Shaping a helical minibinder against a winged helix-turn-helix regulator

An isoleucine sits at the end of a helix, offering its hydrophobic side chain to a partner. Around it lie leucines, a threonine and a phenylalanine, bordered by polar and largely acidic residues. This is our site, and the target is a winged helix-turn-helix transcriptional regulator from Thermotogota.

Here is the target: MKYEKGVAKMSGLEGNCEVHNPHDELCDRIAEKLPEESQIARAAELFKVFGDPTRLKILTLLSISECCVCDIAKLIDLSQSAVSHQLRILRQTRLVKYRKQGKEAFYSLDDEHVSEILSLGFEHAGEEQGGGR

And here is our starting binder, 84 residues long: DKVAKFINSLYEDLMKEMKELEEHEGLSEKDRRILRRMKIMARIARRMLLKAAKRADPEYIMRMARNIYEAVKERIDEIEKKVQ

In silico complex, binder last:
């Protein structure tokens, strides 16, 4: 295996496997580190919920401050019923929680992990720099 | 325009404080990550507020901007206490 930046080669096995089991030790190590299938499925569902622009806007607001449905609706220009529907989805997947204060319900992120996932997603996407798109 | 200037001034104030605190030697890695996260979210919130200002009552939007500012400022102050 070459150690350099890919002089003559590099991975002559790019995309192809020419020998039946040259990586048995590597495959064993990978198998030990794989999550259970149920964990993979739960994580996949979580990322599907994050994969909606409206829900990302809601999560961003809630990462900064508790908000009621009225305020969220005004900030992202949706009806209160549309926002309530999104909040139900987010609550069912444990991304947000709420508390009652008087007659109002104030929503917030369920825990710090949600905020971390959200911010890393925006950082990777490059949105904070205005990207020149 | 008056609302936009207000929103931007609050945002610039928060960003300045967070950047200065980020440079503090006593800041834990956990709190450094929290500040980085807060800066990203503040930038996005600023965009949402500016967009909402074009559609909604100026007084309402300025009050929301102040409430967001206070929430972020409170978190900054909590972190700042840890490094003192």
């Amino acid at each position: 295996m070459k150690y350099e930046k890919g002089v003559a080669k590099m991975s002559g096995l790019e995309g192809n496997c020419e020998v039946h089991n040259p990586h048995d030790e590597l495959c064993d190590r990978i198998a030990e580190k794989l999550p259970e299938e149920s964990q993979i499925a739960r994580a996949a569902e979580l990322f599907k919920v994050f994969g909606d622009p409206t829900r990302l806007k809601i999560l961003t607001l809630l990462s900064i401050s508790e908000c009621c449905v009225c305020d969220i609706a005004k900030l992202i220009d949706l009806s209160q019923s549309a926002v309530s529907h999104q909040l139900r989805i987010l609550r069912q997947t444990r991304l947000v929680k709420y508390r009652k204060q008087g007659k109002e319900a104030f929503y917030s992120l369920d825990d710090e992990h949600v905020s971390e996932i959200l911010s890393l997603g925006f950082e990777h996407a490059g949105e904070e720099q205005g990207g020149g798109r | 325009d008056k609302v936009a200037k207000f929103i931007n001034s609050l945002y610039e104030d928060l960003m300045k404080e967070m950047k200065e605190l980020e440079e503090h030697e006593g800041l834990s890695e956990k709190d450094r990550r929290i500040l980085r996260r807060m800066k990203i979210m503040a930038r996005i919130a600023r965009r949402m507020l500016l967009k909402a200002a074009k559609r909604a009552d100026p007084e309402y939007i300025m009050r929301m901007a102040r409430n967001i500012y206070e929430a972020v400022k409170e978190r900054i102050d909590e972190i700042e206490k840890k490094v003192q």

Every structure, and every verdict on whether binding rises, falls or holds, is computed rather than measured. Each round makes mutations in the best binder so far, which we call the reference.

Round 1 changes I to F at position 68, in the binder's third helix, where the old side chain touches only that target isoleucine, I64. The mutation is predicted to stabilize the complex greatly, and it enters the reference. The ring keeps I64 and also reaches the target's L61, S65, C67 and L75, so it probably fills a largely nonpolar hollow that the smaller residue leaves open.

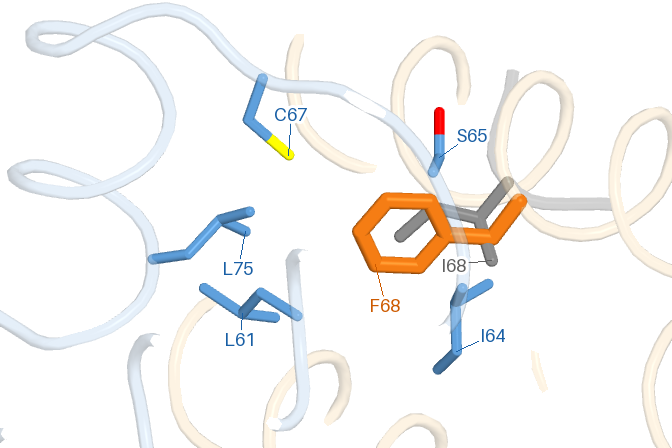
I to F at position 68, with the old side chain gray, the new one orange, and target L61, I64, S65, C67 and L75 blue. Only one of the repeated predictions is pictured each time, with dashes for its possible hydrogen bonds; the text counts only contacts that most of the models share.

Round 2 tries R to L at position 55, in the second helix. The arginine forms a salt bridge with target D77 and hydrogen bonds to the backbone of K74 and L75. The predicted effect is strongly negative, so the arginine stays. Leucine only grazes target K74, and its inability to make those polar links is the likely cost.

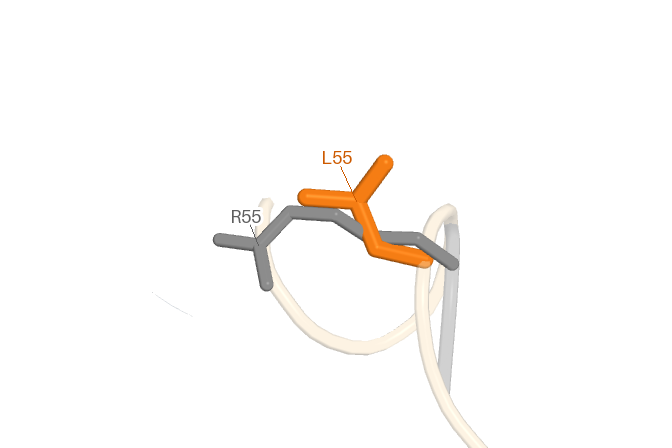
R to L at position 55, with the old binder superimposed on the new pose.

Round 3 pairs E to K at position 23, in the first helix and off the interface, with M to Q at position 41, where the second-helix methionine nestles among target T60, L118, S119 and F122. This design is predicted to bind far worse and is dropped. Glutamine hydrogen bonds to target S63 and S115 and touches I64, but leaves the methionine's partners behind. Lost hydrophobic packing is the natural suspect, though the mutations are not tested separately.

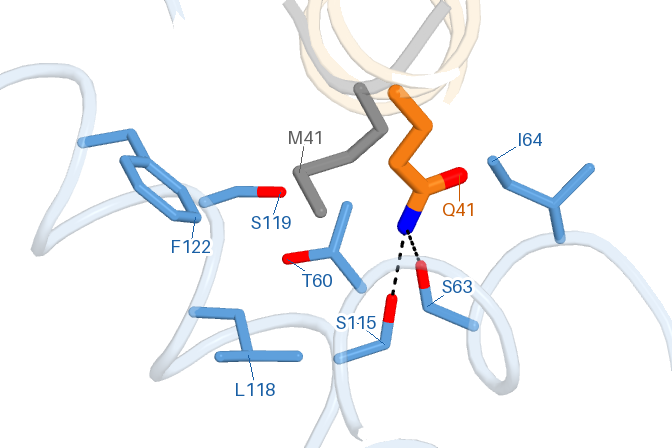
M to Q at position 41, amid target T60, S63, I64, S115, L118, S119 and F122.

In round 4 we have I to A at position 40 and Y to H at position 60. The isoleucine leans on target E123, while the third-helix tyrosine hydrogen bonds to target D71 and rests against K74. The pair is predicted to destabilize the complex severely, and neither is kept. Histidine preserves the tyrosine's contacts, but alanine loses touch with the target, and binder R37 loses its salt bridge to target E116. That points toward position 40, without clearing the histidine.

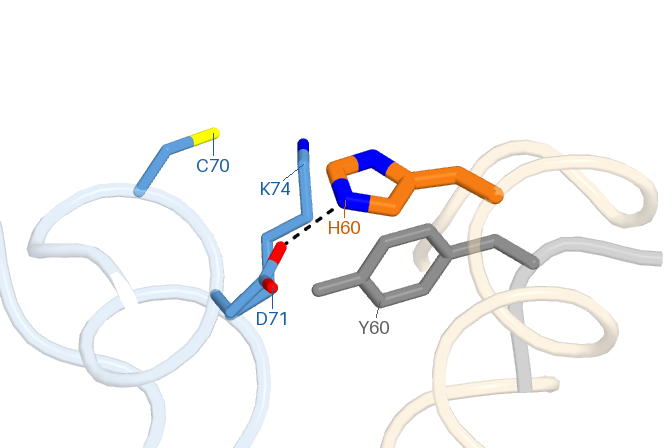
Y to H at position 60, beside target C70, D71 and K74.

Round 5 makes R to L at position 37, in the second helix. This arginine lies along target E116 and S119 and pairs its charge with the glutamate. The variant is predicted to bind much worse, and the reference stands. Leucine retains only S119, and binder R33 now touches target L120. Leaving E116 without a partner may explain the loss.

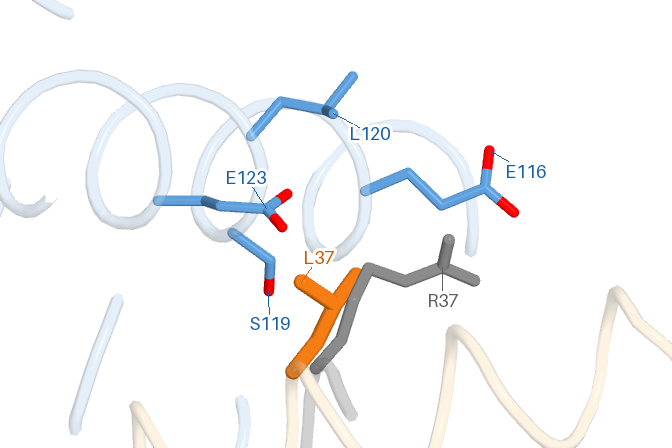
R to L at position 37, near target E116, S119, L120 and E123.

Round 6 is M to I at position 48, further along the same helix, where methionine contacts target K57, T60 and L61. The predicted effect is positive, and we carry it forward. Isoleucine holds K57 and L61 and trades T60 for L75 in this model. A stiffer, branched side chain plausibly fits well between those target leucines.

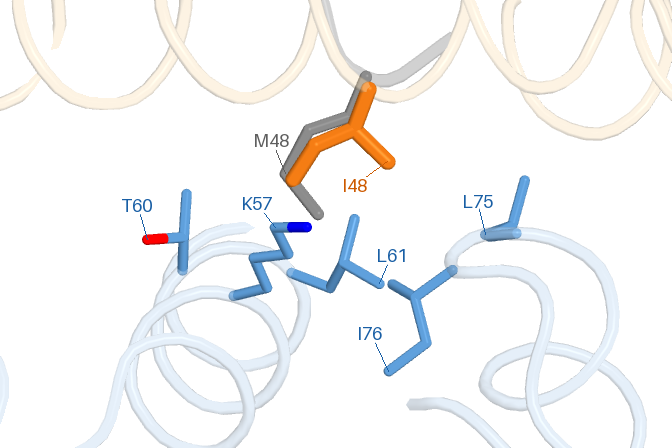
M to I at position 48, with target K57, T60, L61, L75 and I76.

Round 7 combines R to K at position 43, which has no lasting target contact, with I to W at position 44, which sits against target T60 and F122. Together these second-helix mutations are predicted to destabilize the complex, so we leave them. Tryptophan touches the same partners, while binder R36 loses a salt bridge to target E123. Perhaps the extra bulk disturbs its surroundings without adding useful packing.

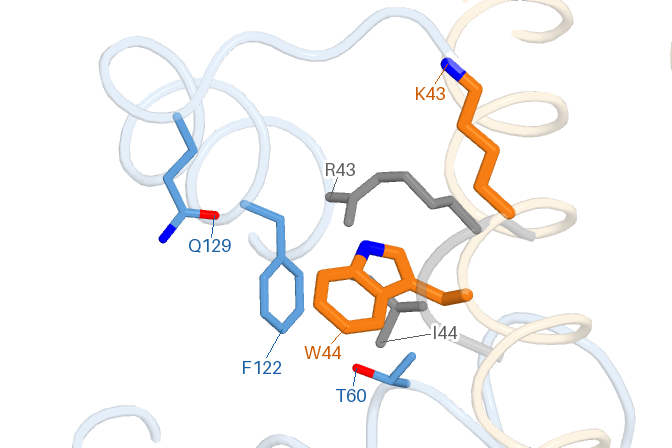
I to W at position 44 and R to K at position 43, with target T60, F122 and Q129.

Round 8 brings A to L at position 52 and F to Y at position 68. The alanine touches target L75, and the phenylalanine spans L61, I64, S65, C67 and L75. The predicted effect is large and negative, and both are discarded. The binder shifts its pose, with leucine still on L75 and tyrosine retaining only I64. A hydroxyl is costly to bury and a leucine needs more room than an alanine, so either could be responsible.

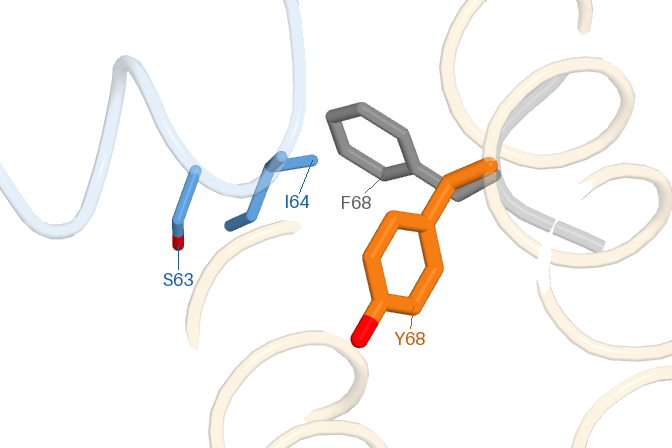
F to Y at position 68, near target S63 and I64, with the old binder overlaid on the new pose.

Round 9 takes I to W at position 44 alone, again replacing the isoleucine that meets target T60 and F122. It is predicted to bind worse, and isoleucine remains. Tryptophan now touches only F122, and the bridge from binder R36 to target E123 disappears again. So the large ring is enough to do harm without the lysine, probably through poor fit.

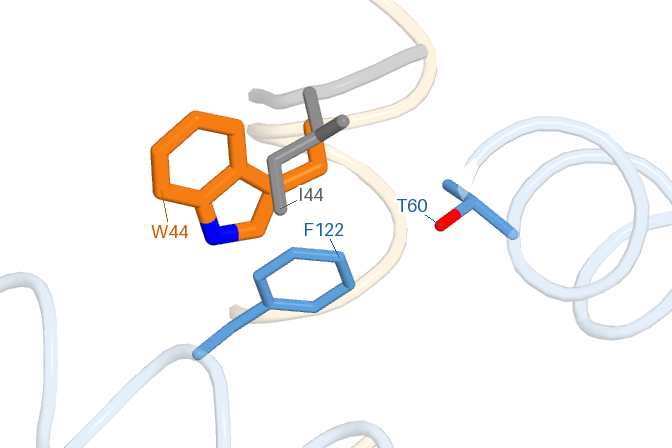
I to W at position 44, beside target T60 and F122.

Round 10 introduces A to G at position 42, which just brushes target I64, and M to G at position 64, where the third-helix methionine rests on target D71 and L75. These are predicted to destabilize the complex greatly and are not kept. No reliable bound arrangement emerges, so we have no new contacts to read. Glycine both removes packing and loosens helices, which may undermine the binder's own fold.

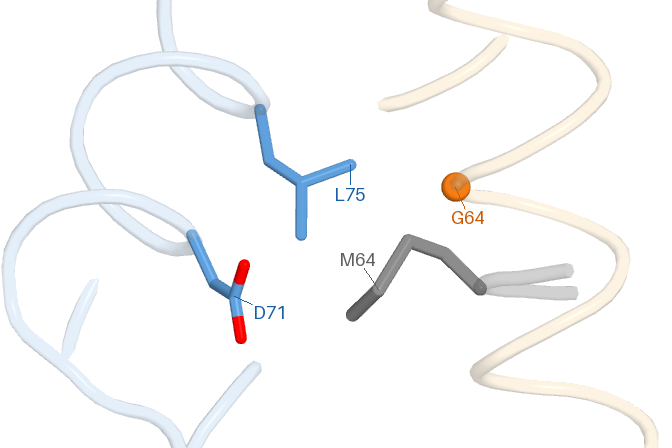
M to G at binder position 64, with target D71 and L75.

Round 11 makes A to Y at position 42, that same alanine at the edge of target I64, and N to Q at position 67, a third-helix residue with no steady partner. This design is predicted to bind better and becomes the reference. Tyrosine settles against I64, glutamine hydrogen bonds to target S65 and the backbone of E66, and binder A71 also meets S65. Longer reach may help at both positions, but we cannot divide the credit.

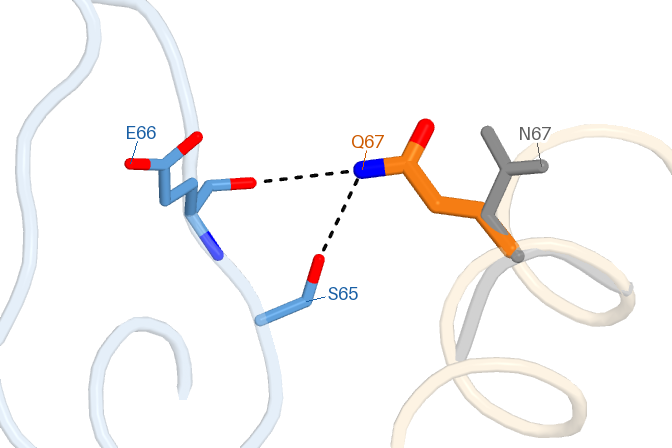
N to Q at position 67, alongside target S65 and E66.

Round 12 tests I to Y at position 40 and R to K at position 55. Here the isoleucine touches target S119 and E123, and the arginine holds target D77 and the backbone of K74 and L75. The predicted effect is negative, leaving the reference unchanged. Tyrosine keeps only E123, and lysine keeps the salt bridge without the backbone hydrogen bonds. Charge alone may not replace arginine's branched set of donors, although the tyrosine could also contribute.

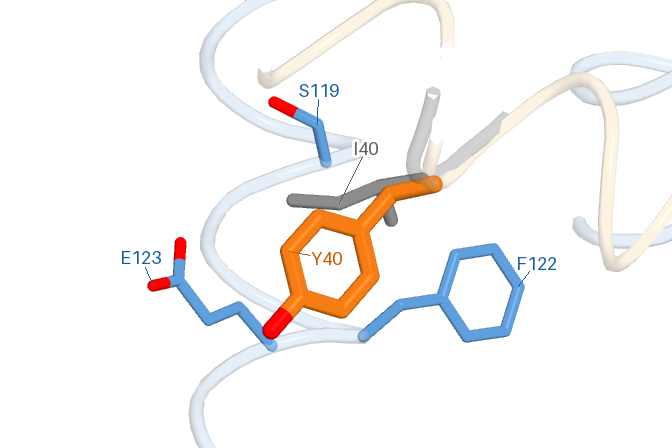
I to Y at position 40, with target S119, F122 and E123.

Round 13 joins R to L at position 37 with R to I at position 55. The first arginine now bridges to target E112 and E116 and touches S119, and the second still grips target D77 and the nearby backbone. The result is predicted to bind far worse, and we set it aside. Leucine touches S119 and isoleucine touches D77, but the polar links vanish, as does a bridge from binder R75 to target E112. This agrees with the earlier single mutations at these positions.

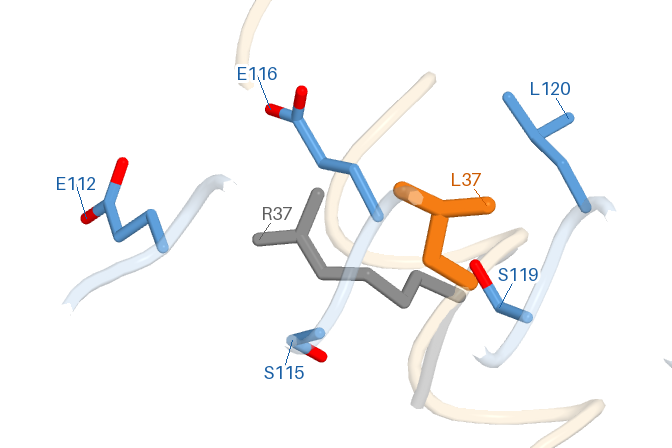
R to L at position 37, among target E112, S115, E116, S119 and L120.

Round 14 is R to I at position 37, replacing the same partner of target E112, E116 and S119. The predicted effect is roughly neutral, and the reference keeps its arginine. Isoleucine lies against target S115, E116 and S119. Binder R75 loses its bridge to E112, but binder R33 forms one with E116. Broader packing and that substitute charge, neither seen with leucine, may compensate, though the reference has also changed since round 5.

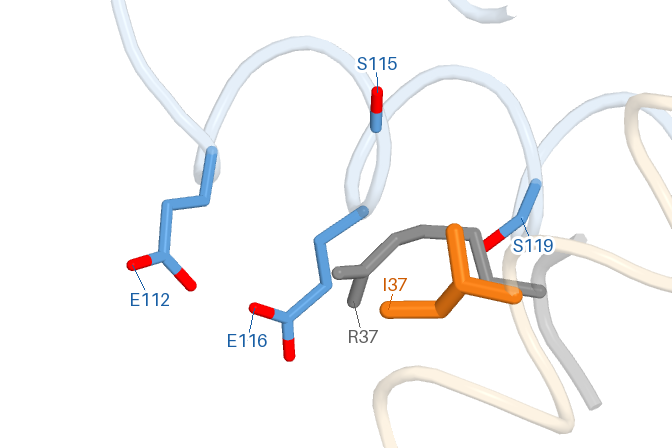
R to I at position 37, facing target E112, S115, E116 and S119.

Round 15 changes Y to A at position 11, a first-helix residue without a persistent target contact. Predicted binding is essentially unchanged, and the mutation is not adopted. Alanine makes no steady contact either, as we might expect outside the interface.

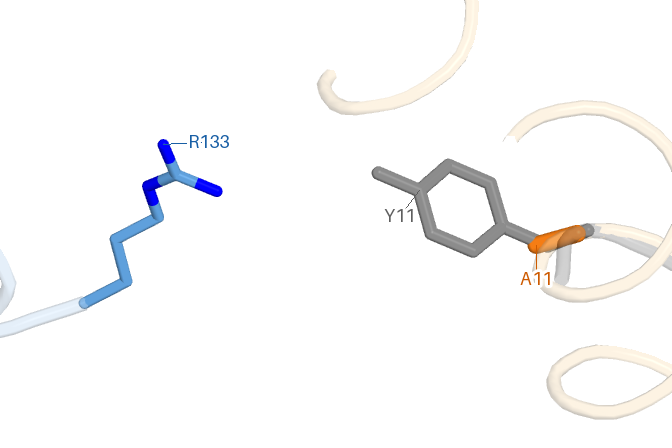
Y to A at position 11, with target R133.

Round 16 tries A to N at position 71, where the third-helix alanine touches target S65. The complex is predicted to be about as stable as before, so alanine stays. Asparagine hydrogen bonds to target S65 and the backbone of I64. Meanwhile binder Q67 loses its bond to the target's E66 backbone, and binder F68 lets go of target C67 and L75, so gains and losses seem to cancel.

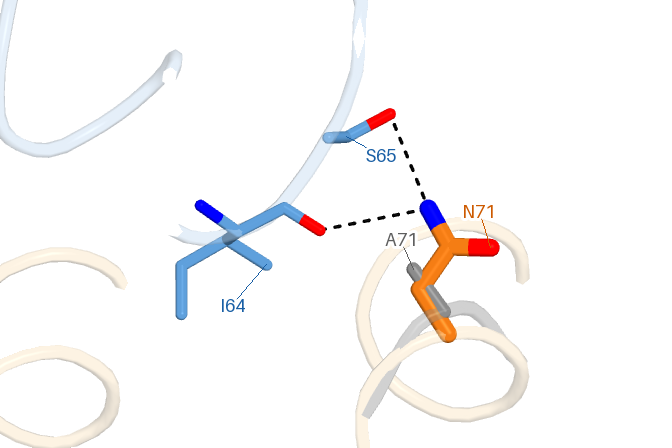
A to N at position 71, next to target I64 and S65.

The best design overall is therefore the reference from round 11, which is predicted to bind far better than the start and has a confidently modelled interface. It carries I to F at position 68, M to I at position 48, A to Y at position 42 and N to Q at position 67.

Here is its sequence: DKVAKFINSLYEDLMKEMKELEEHEGLSEKDRRILRRMKIMYRIARRILLKAAKRADPEYIMRMARQFYEAVKERIDEIEKKVQ

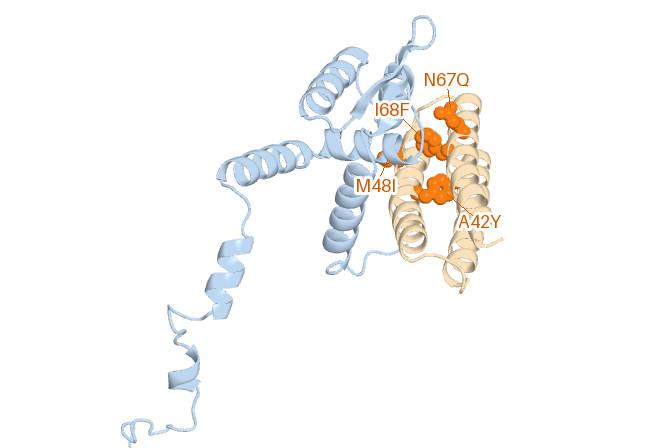
The whole final complex, with the target pale blue, the binder pale orange, and side chains that differ from the start as orange spheres.

So what does this target want? The predictions favor a closely fitted hydrophobic center on the binder's second and third helices. That means phenylalanine at 68 and isoleucine at 48 over the target's L61, I64 and L75 patch, with methionine at 41 and a moderately sized isoleucine at 44 against target T60 and F122. Binder Y42 and Q67 are favored as a pair, reaching target I64 and the loop after it. Binder I40, A52, Y60 and M64 appear worth keeping, though each is changed only in combination.

At the acidic edges, the predictions favor arginine at 55, for target D77 and the neighboring backbone, and arginine at 37, for target E116, with isoleucine tolerated there. They disfavor leucine in place of either arginine, and tryptophan at 44. With less certainty, they also warn against polar groups at 41 or 68, added bulk at 52, and glycine in the helices that meet the target.